The starting design was a 124-residue nanobody, modelled against a DUF1249 domain-containing protein from Gammaproteobacteria. Every structure and every verdict on binding here came from computation, not experiment.

Target sequence: MKNLKISSSILSNQKNIYLLKMQEYEKTNHHIVICSANYLRLKKILKNFSKNKIELNRKEKKSRFKAKFLLKKLSKHTTDSILEFSNLDSSFLNVFNIEINIYHDVELAEVKSLNGFHPNKFPFQSENIPKSEDEKSQQNRFLTEVLDTILTGDFYEE

Starting nanobody: QVQLVESGGGLVQPGGSLRLSCVASGFTSPSLSVLFIGWFRQAPGKEREGLSLIFGRSTNMTSYSDSVKGRFTISRDNAKNTVYLQMNSLKPEDTAVYYCVALVARNKDFYLYWGQGTQVTVSS

Backbone model:
Amino acid sequence: MKNLKISSSILSNQKNIYLLKMQEYEKTNHHIVICSANYLRLKKILKNFSKNKIELNRKEKKSRFKAKFLLKKLSKHTTDSILEFSNLDSSFLNVFNIEINIYHDVELAEVKSLNGFHPNKFPFQSENIPKSEDEKSQQNRFLTEVLDTILTGDFYEE
Amino acid sequence: QVQLVESGGGLVQPGGSLRLSCVASGFTSPSLSVLFIGWFRQAPGKEREGLSLIFGRSTNMTSYSDSVKGRFTISRDNAKNTVYLQMNSLKPEDTAVYYCVALVARNKDFYLYWGQGTQVTVSS
């Protein structure tokens, strides 16, 4: 089984603990595996989740995109985040945002909603709230793709 | 390589309908991450305007701008590598060049691909 392809390649630098957690979740639920791997991606991007806002920019490339994370700590163990993905050079490419529930005690990150083409007004009413397990899986796999793009795409803080 | 080709534009009366097609080729590599394919337009003397997105390579997750929500529908047929924009209840202010657009990540870089555009004219 190629159970380590995506999570392992992204998380190989934090090897033993993450591998054991990934194996454990693969035994229980495909959804939990995706969400656990996304938590670890967020941890790599955001480090310790202590800031209320983190902006990552591609300043050194001609296609200048920005990933902005807004974080709101709800409790000791729960953080909500809004990830805004936009283009620095054009306001018409304020493309989409993702609301993410982050559960620190169980190390899971789950998409709450996916929104596009909305004014930057917060709090934001969600356009794609998942209603089924298949919809939840699609949205969390999309989050994986976005986070992997940020991790590999030469995004720098500030 | 990666290419987007639009078709289906033309002249239509107010209240009419058109269906635009965008054939997307060169997007088949698993190492290539498709963030969205969508439709933008540019009316004479105006800035380009985003209309609708469909997210990821194979999802049904979509988004619409307020100016077209309820009138336009984006869809895709992965077997034909084609994304569609169904435009209903067309108005003269929908007159524009319509572009298929894709945002793709590949080899640690981001690429925004634009088609050549197709003219839609809504006029009596």

Residues are numbered sequentially along each chain, without an antibody scheme. The nanobody sat on a largely hydrophobic surface. In CDR1, F36 lay against the target's V95. In CDR2, F55 met target F96, L114 and F142. In CDR3, L103 and F110 covered target F65 and F85, while D109 formed a salt bridge with target R58. The framework took part too, with F40, R48 and W114 gathered around the target's F92.

## Variant 1

The combination F36->M, G56->S, L103->R and D109->I scored far below the start. It could not be placed reliably on the target, so its contacts were unknown. Putting a charge beside target F65 and F85 and removing the partner of target R58 were both plausible costs, but the four mutations could not be separated.

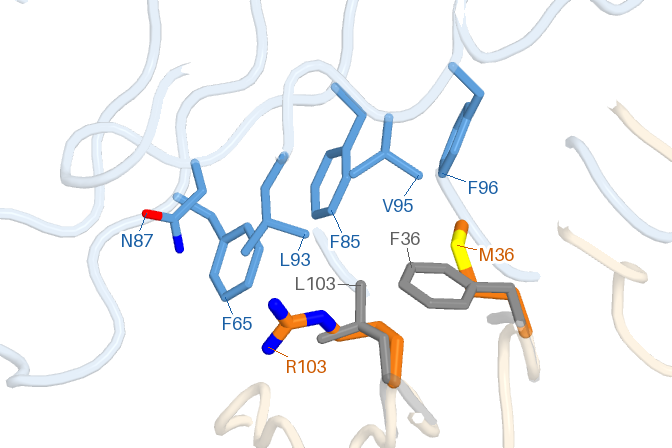
L103->R and F36->M laid onto the earlier pose near target F65, F85 and V95, with old side chains gray, new ones orange and target residues blue. In every panel, a dashed line is a polar contact in that particular model; only those that persist from model to model count as bonds in the text.

## Variant 2

M61->L, in CDR2, was predicted to bind more tightly and became the running best. Leucine kept methionine's contacts with target L114 and Q139 and added Q138, to which the binder's N60 gained a backbone hydrogen bond. The branched side chain may have seated this loop better, although binder K108 lost touch with target T152.

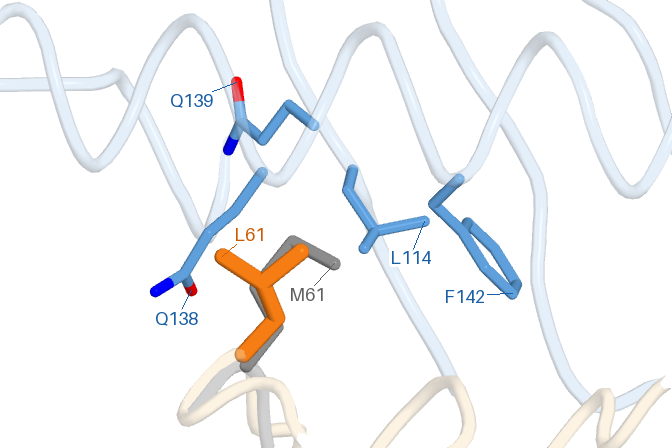
M61->L beside target L114, Q138 and Q139.

## Variant 3

In CDR1, L35->I was expected to reduce affinity and was set aside. Leucine had rested on target F85, whereas isoleucine met F96 instead. These side chains are equal in size and both hydrophobic, so the position of the branch probably mattered.

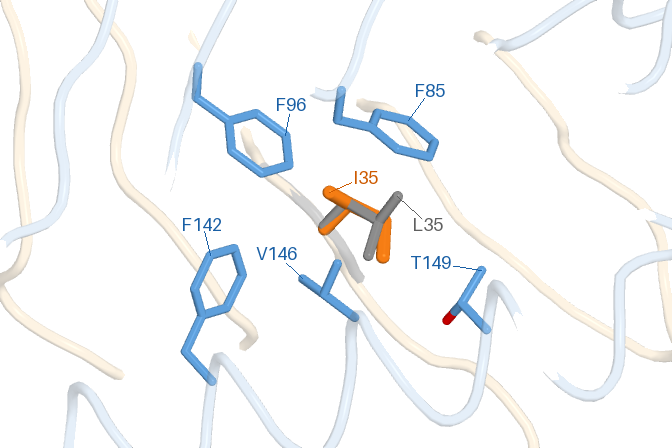
L35->I among target F85, F96 and F142.

## Variant 4

Together, S33->T, T59->S, N60->T and L61->P scored below the running best. Position 33 lost its hydrogen bond to target E145, and position 59 let go of target Q138, though T60 still bonded to it. The whole pose shifted. Proline's constrained backbone may have contributed, but it was not tested alone.

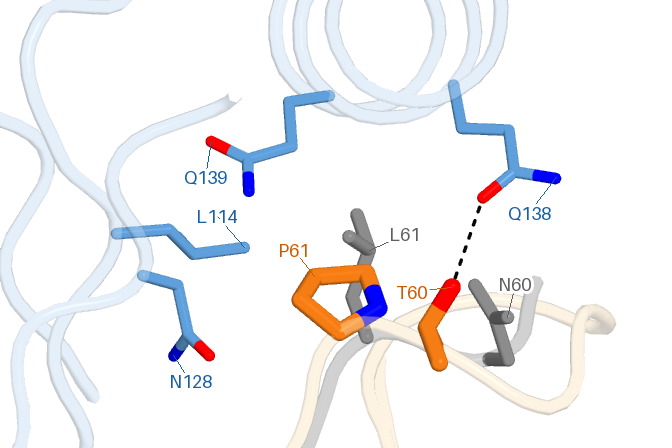
L61->P and N60->T near target L114, N128, Q138 and Q139.

## Variant 5

L103->F, in CDR3, left predicted affinity about unchanged, and leucine stayed. In the running best, leucine touched target F65, while the ring also reached F85 and F96. Meanwhile, CDR2 lost its backbone bond to target Q138 and a contact with target L114, so gains in one loop may have been offset in another.

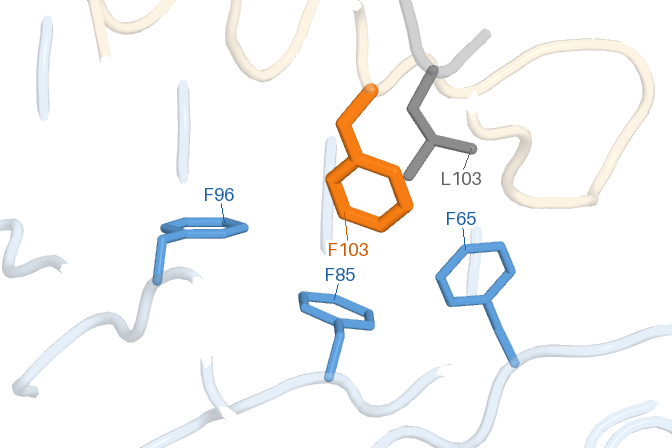
L103->F against target F65, F85 and F96.

## Variant 6

F110->P, also in CDR3, was expected to enhance affinity and was carried forward alongside L61. Proline gave up target F85 and F155 but retained R58, F65, T149 and a backbone hydrogen bond to the target's S63. Binder L35 moved from target F85 to F142 and E145. Proline may have held the loop in a useful shape that outweighed the lost packing.

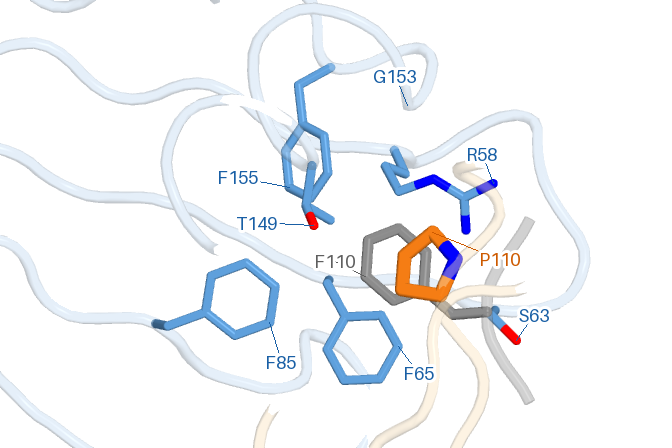
F110->P with target R58, F65, F85, T149 and F155.

## Variant 7

Y111->A scored about level with the running best and was not kept. This CDR3 tyrosine had leaned on the target's S63, which alanine only grazed. The ring apparently contributed little.

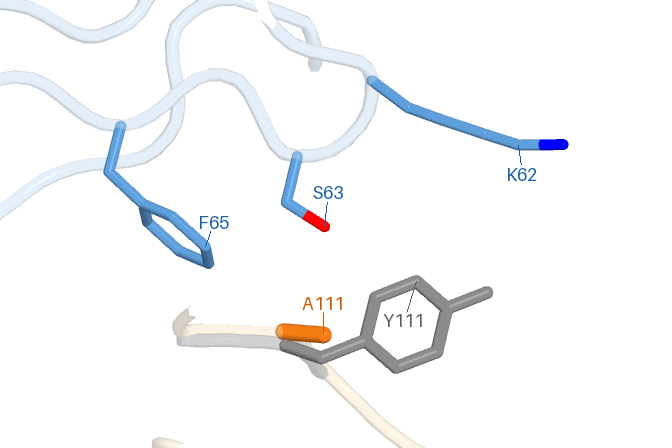
Y111->A near target K62, S63 and F65.

## Variant 8

With L35->S, the nanobody was predicted to bind far more weakly. Serine still reached target F142 but no longer met E145. A small polar group probably left this mostly hydrophobic space poorly filled.

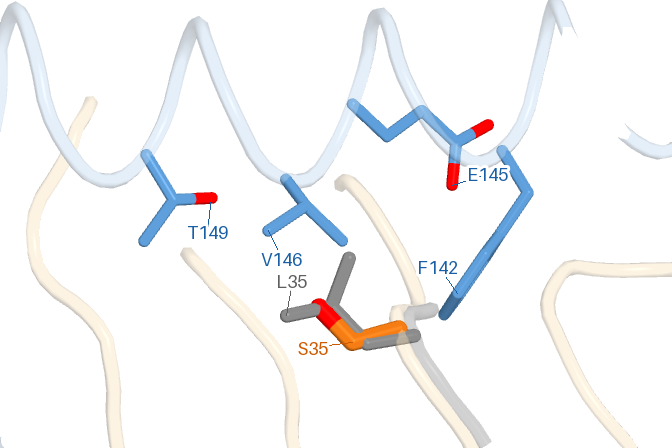
L35->S beside target F142 and E145.

## Variant 9

L53->W, in CDR2, scored below the running best. Tryptophan preserved the contact with target F117 and added G116, but over in CDR3, P110 lost its backbone bond to target S63. The extra bulk may have disturbed how the nanobody sat.

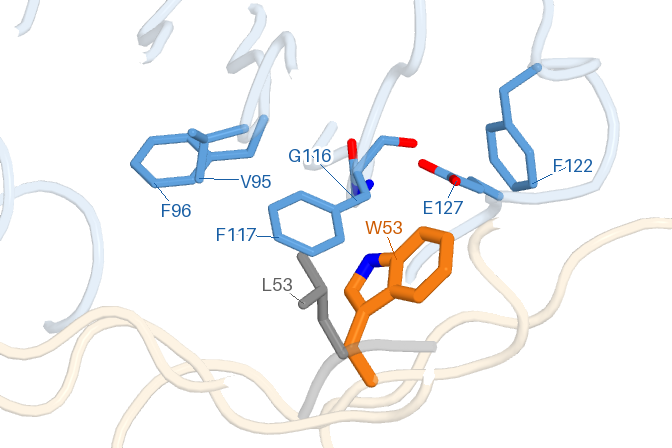
L53->W near target V95, G116 and F117.

## Variant 10

The set L35->F, G56->S, P110->F and L112->N was expected to reduce affinity sharply. Binder F35 spread across target F85, F96, V146 and T149, and the restored F110 recovered its former partners, while binder S33 lost its hydrogen bond to target E145. Undoing the favorable proline probably cost something, and the wider packing did not rescue the design.

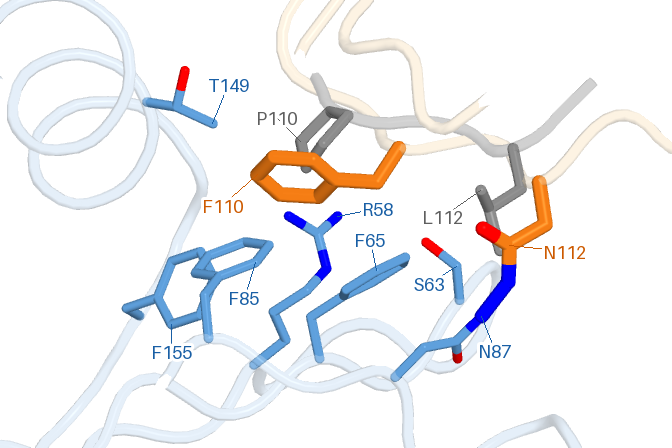
P110->F and L112->N with target R58, F65, F85 and N87.

## Variant 11

L103->K scored far below the running best. Leucine had nestled against target F65 and F85, whereas lysine hardly engaged them, and binder F36 also lost target V95. Since phenylalanine had been tolerated, the likely problem was a charge in a hydrophobic patch, consistent with the arginine in variant 1.

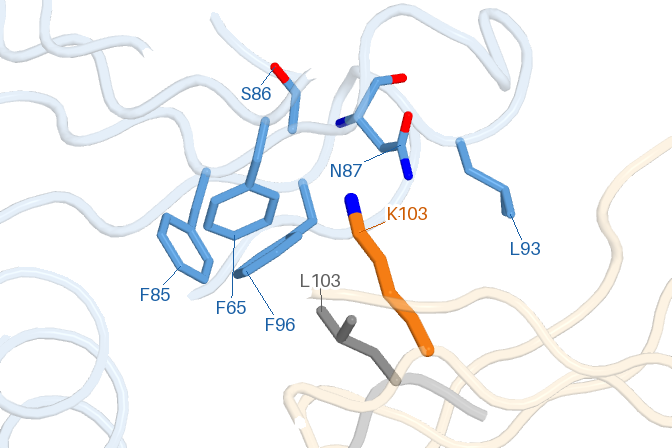
L103->K among target F65, F85, N87 and L93.

## Variant 12

The variant carrying T59->I, L61->N, Y111->F and L112->N was predicted to bind more tightly, and all four mutations entered the running best. N61 stayed against target L114 and formed hydrogen bonds with N128 and Q139. N112, replacing a loosely engaged leucine, bonded to target N87 and rested on L93. I59 and F111 kept their predecessors' partners. The new polar pairings offered a plausible explanation, though no mutation was isolated, and N112 had also appeared in the poorly scoring variant 10.

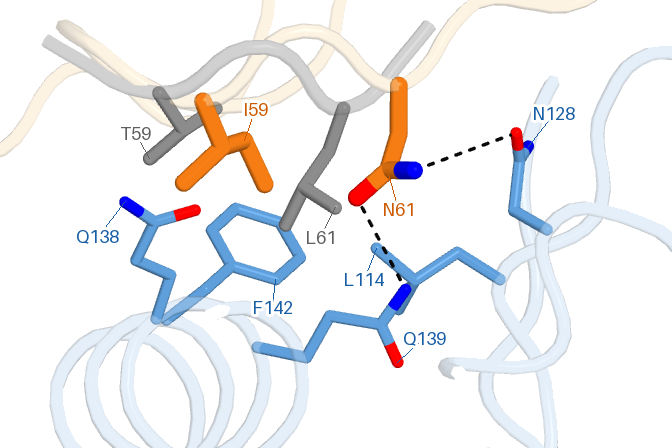
L61->N and T59->I near target L114, N128, Q138 and Q139.

## Variant 13

Combining F55->W, G56->M, I59->W and K108->R was expected to reduce affinity greatly. Binder F55 had fitted among target F96, L114, N115 and F142, with G56 close beside it. Enlarging three CDR2 residues may have crowded the site, but there was no dependable pose to confirm this.

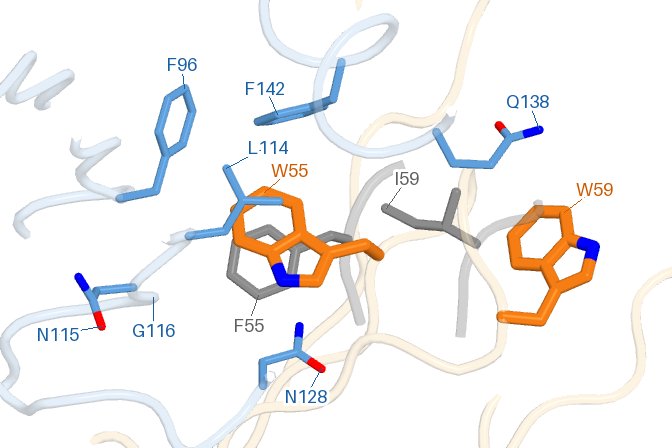
F55->W and I59->W with target F96, L114, Q138 and F142.

## Variant 14

S33->T, L35->F, F36->G and I59->S jointly scored far below the running best. Glycine removed the ring that had covered target V95 and F96, and S59 scarcely reached target Q138. T33 kept the bond to target E145, and F35 broadened its contacts. The lost packing was a reasonable suspect, although crowding at position 35 was possible too.

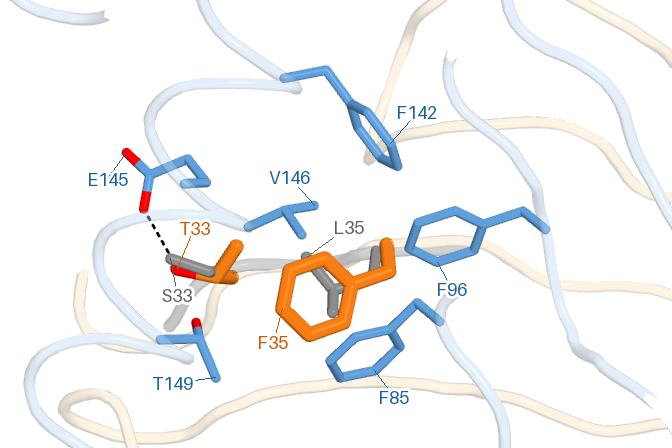
L35->F and S33->T beside target F96, F142 and E145.

## Variant 15

On its own, G56->S was predicted to bind more weakly. Serine pressed on target F142, which glycine had only brushed, and binder D66 gained a salt bridge with target K121. These contacts did not explain the decline. Perhaps CDR2 needed a backbone conformation that glycine adopts more easily.

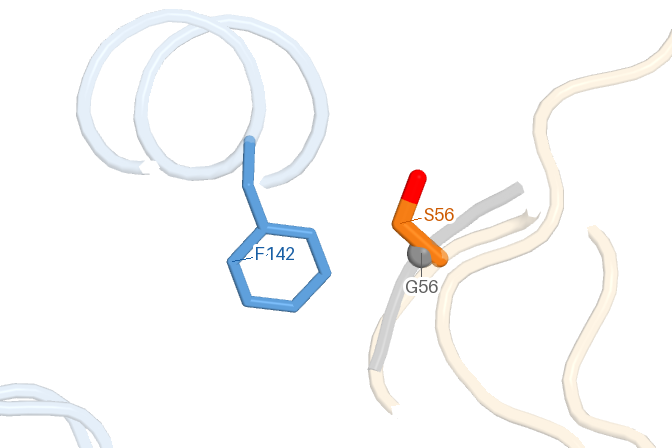
G56->S next to target F142.

## Variant 16

L53->I made essentially no difference to expected affinity, so leucine remained. Both side chains lay against target V95 and F117. Unlike position 35, this site seemed indifferent to branching at the same size.

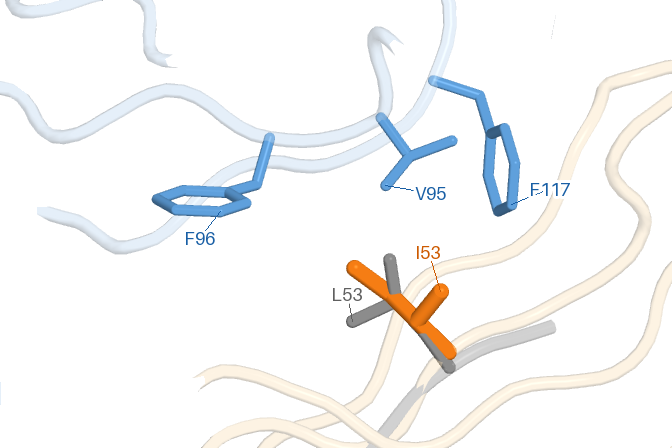
L53->I with target V95, F96 and F117.

## Variant 17

With F36->S, F55->W, T62->V and V101->L, the nanobody was predicted to bind far more weakly. S36 no longer covered target V95 and F96, and V62 lost the backbone bond to target N128. W55 added target G116 and L101 settled on target L93, apparently without making up for those losses.

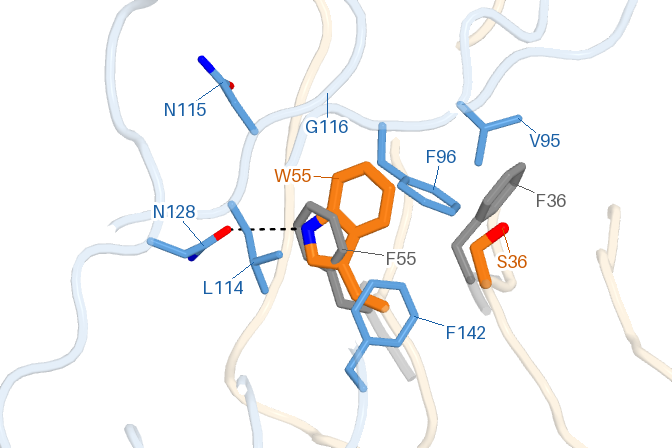
F55->W and F36->S near target V95, F96, L114 and F142.

## The overall best and what the target favored

Variant 12 was the overall best, scoring far above the start with a confidently predicted interface. It differed from the start by T59->I, M61->N, F110->P, Y111->F and L112->N.

Final sequence: QVQLVESGGGLVQPGGSLRLSCVASGFTSPSLSVLFIGWFRQAPGKEREGLSLIFGRSINNTSYSDSVKGRFTISRDNAKNTVYLQMNSLKPEDTAVYYCVALVARNKDPFNYWGQGTQVTVSS

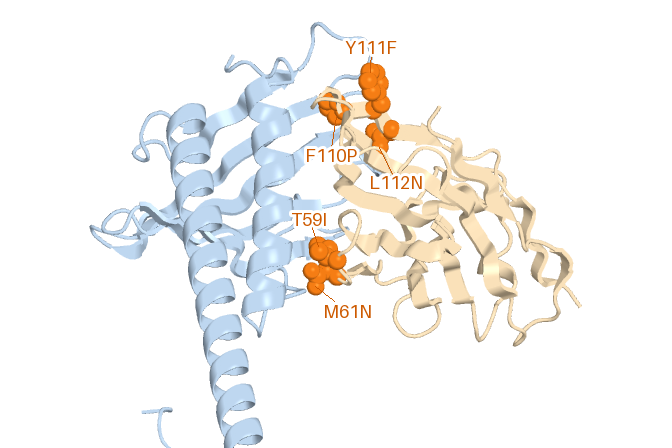
The whole final complex, target pale blue and binder pale orange, with side chains that differ from the start as orange spheres.

The predictions favored a hydrophobic center with well-fitted side chains. Binder F36 and F55 covered the region around target F96, while framework F40 and W114 covered target F92 and L93. Leucine did best at binder position 35, leucine or isoleucine suited 53, and leucine or phenylalanine suited 103. Proline was preferred to phenylalanine at 110 and glycine to serine at 56, possibly for loop shape, while 111 was permissive.

Around that center, the favored design matched polar groups: binder S33 with target E145, N61 with target N128 and Q139, S63 with target G116 and E127, D109 with target R58, and N112 with target N87.

The predictions argued against a positive charge at binder position 103, serine or isoleucine at 35, and tryptophan at 53. Replacing F36 or enlarging L35 or F55 also looked unfavorable, though only ever in combinations. Extra contacts alone were a poor guide, since several variants added them and still scored lower.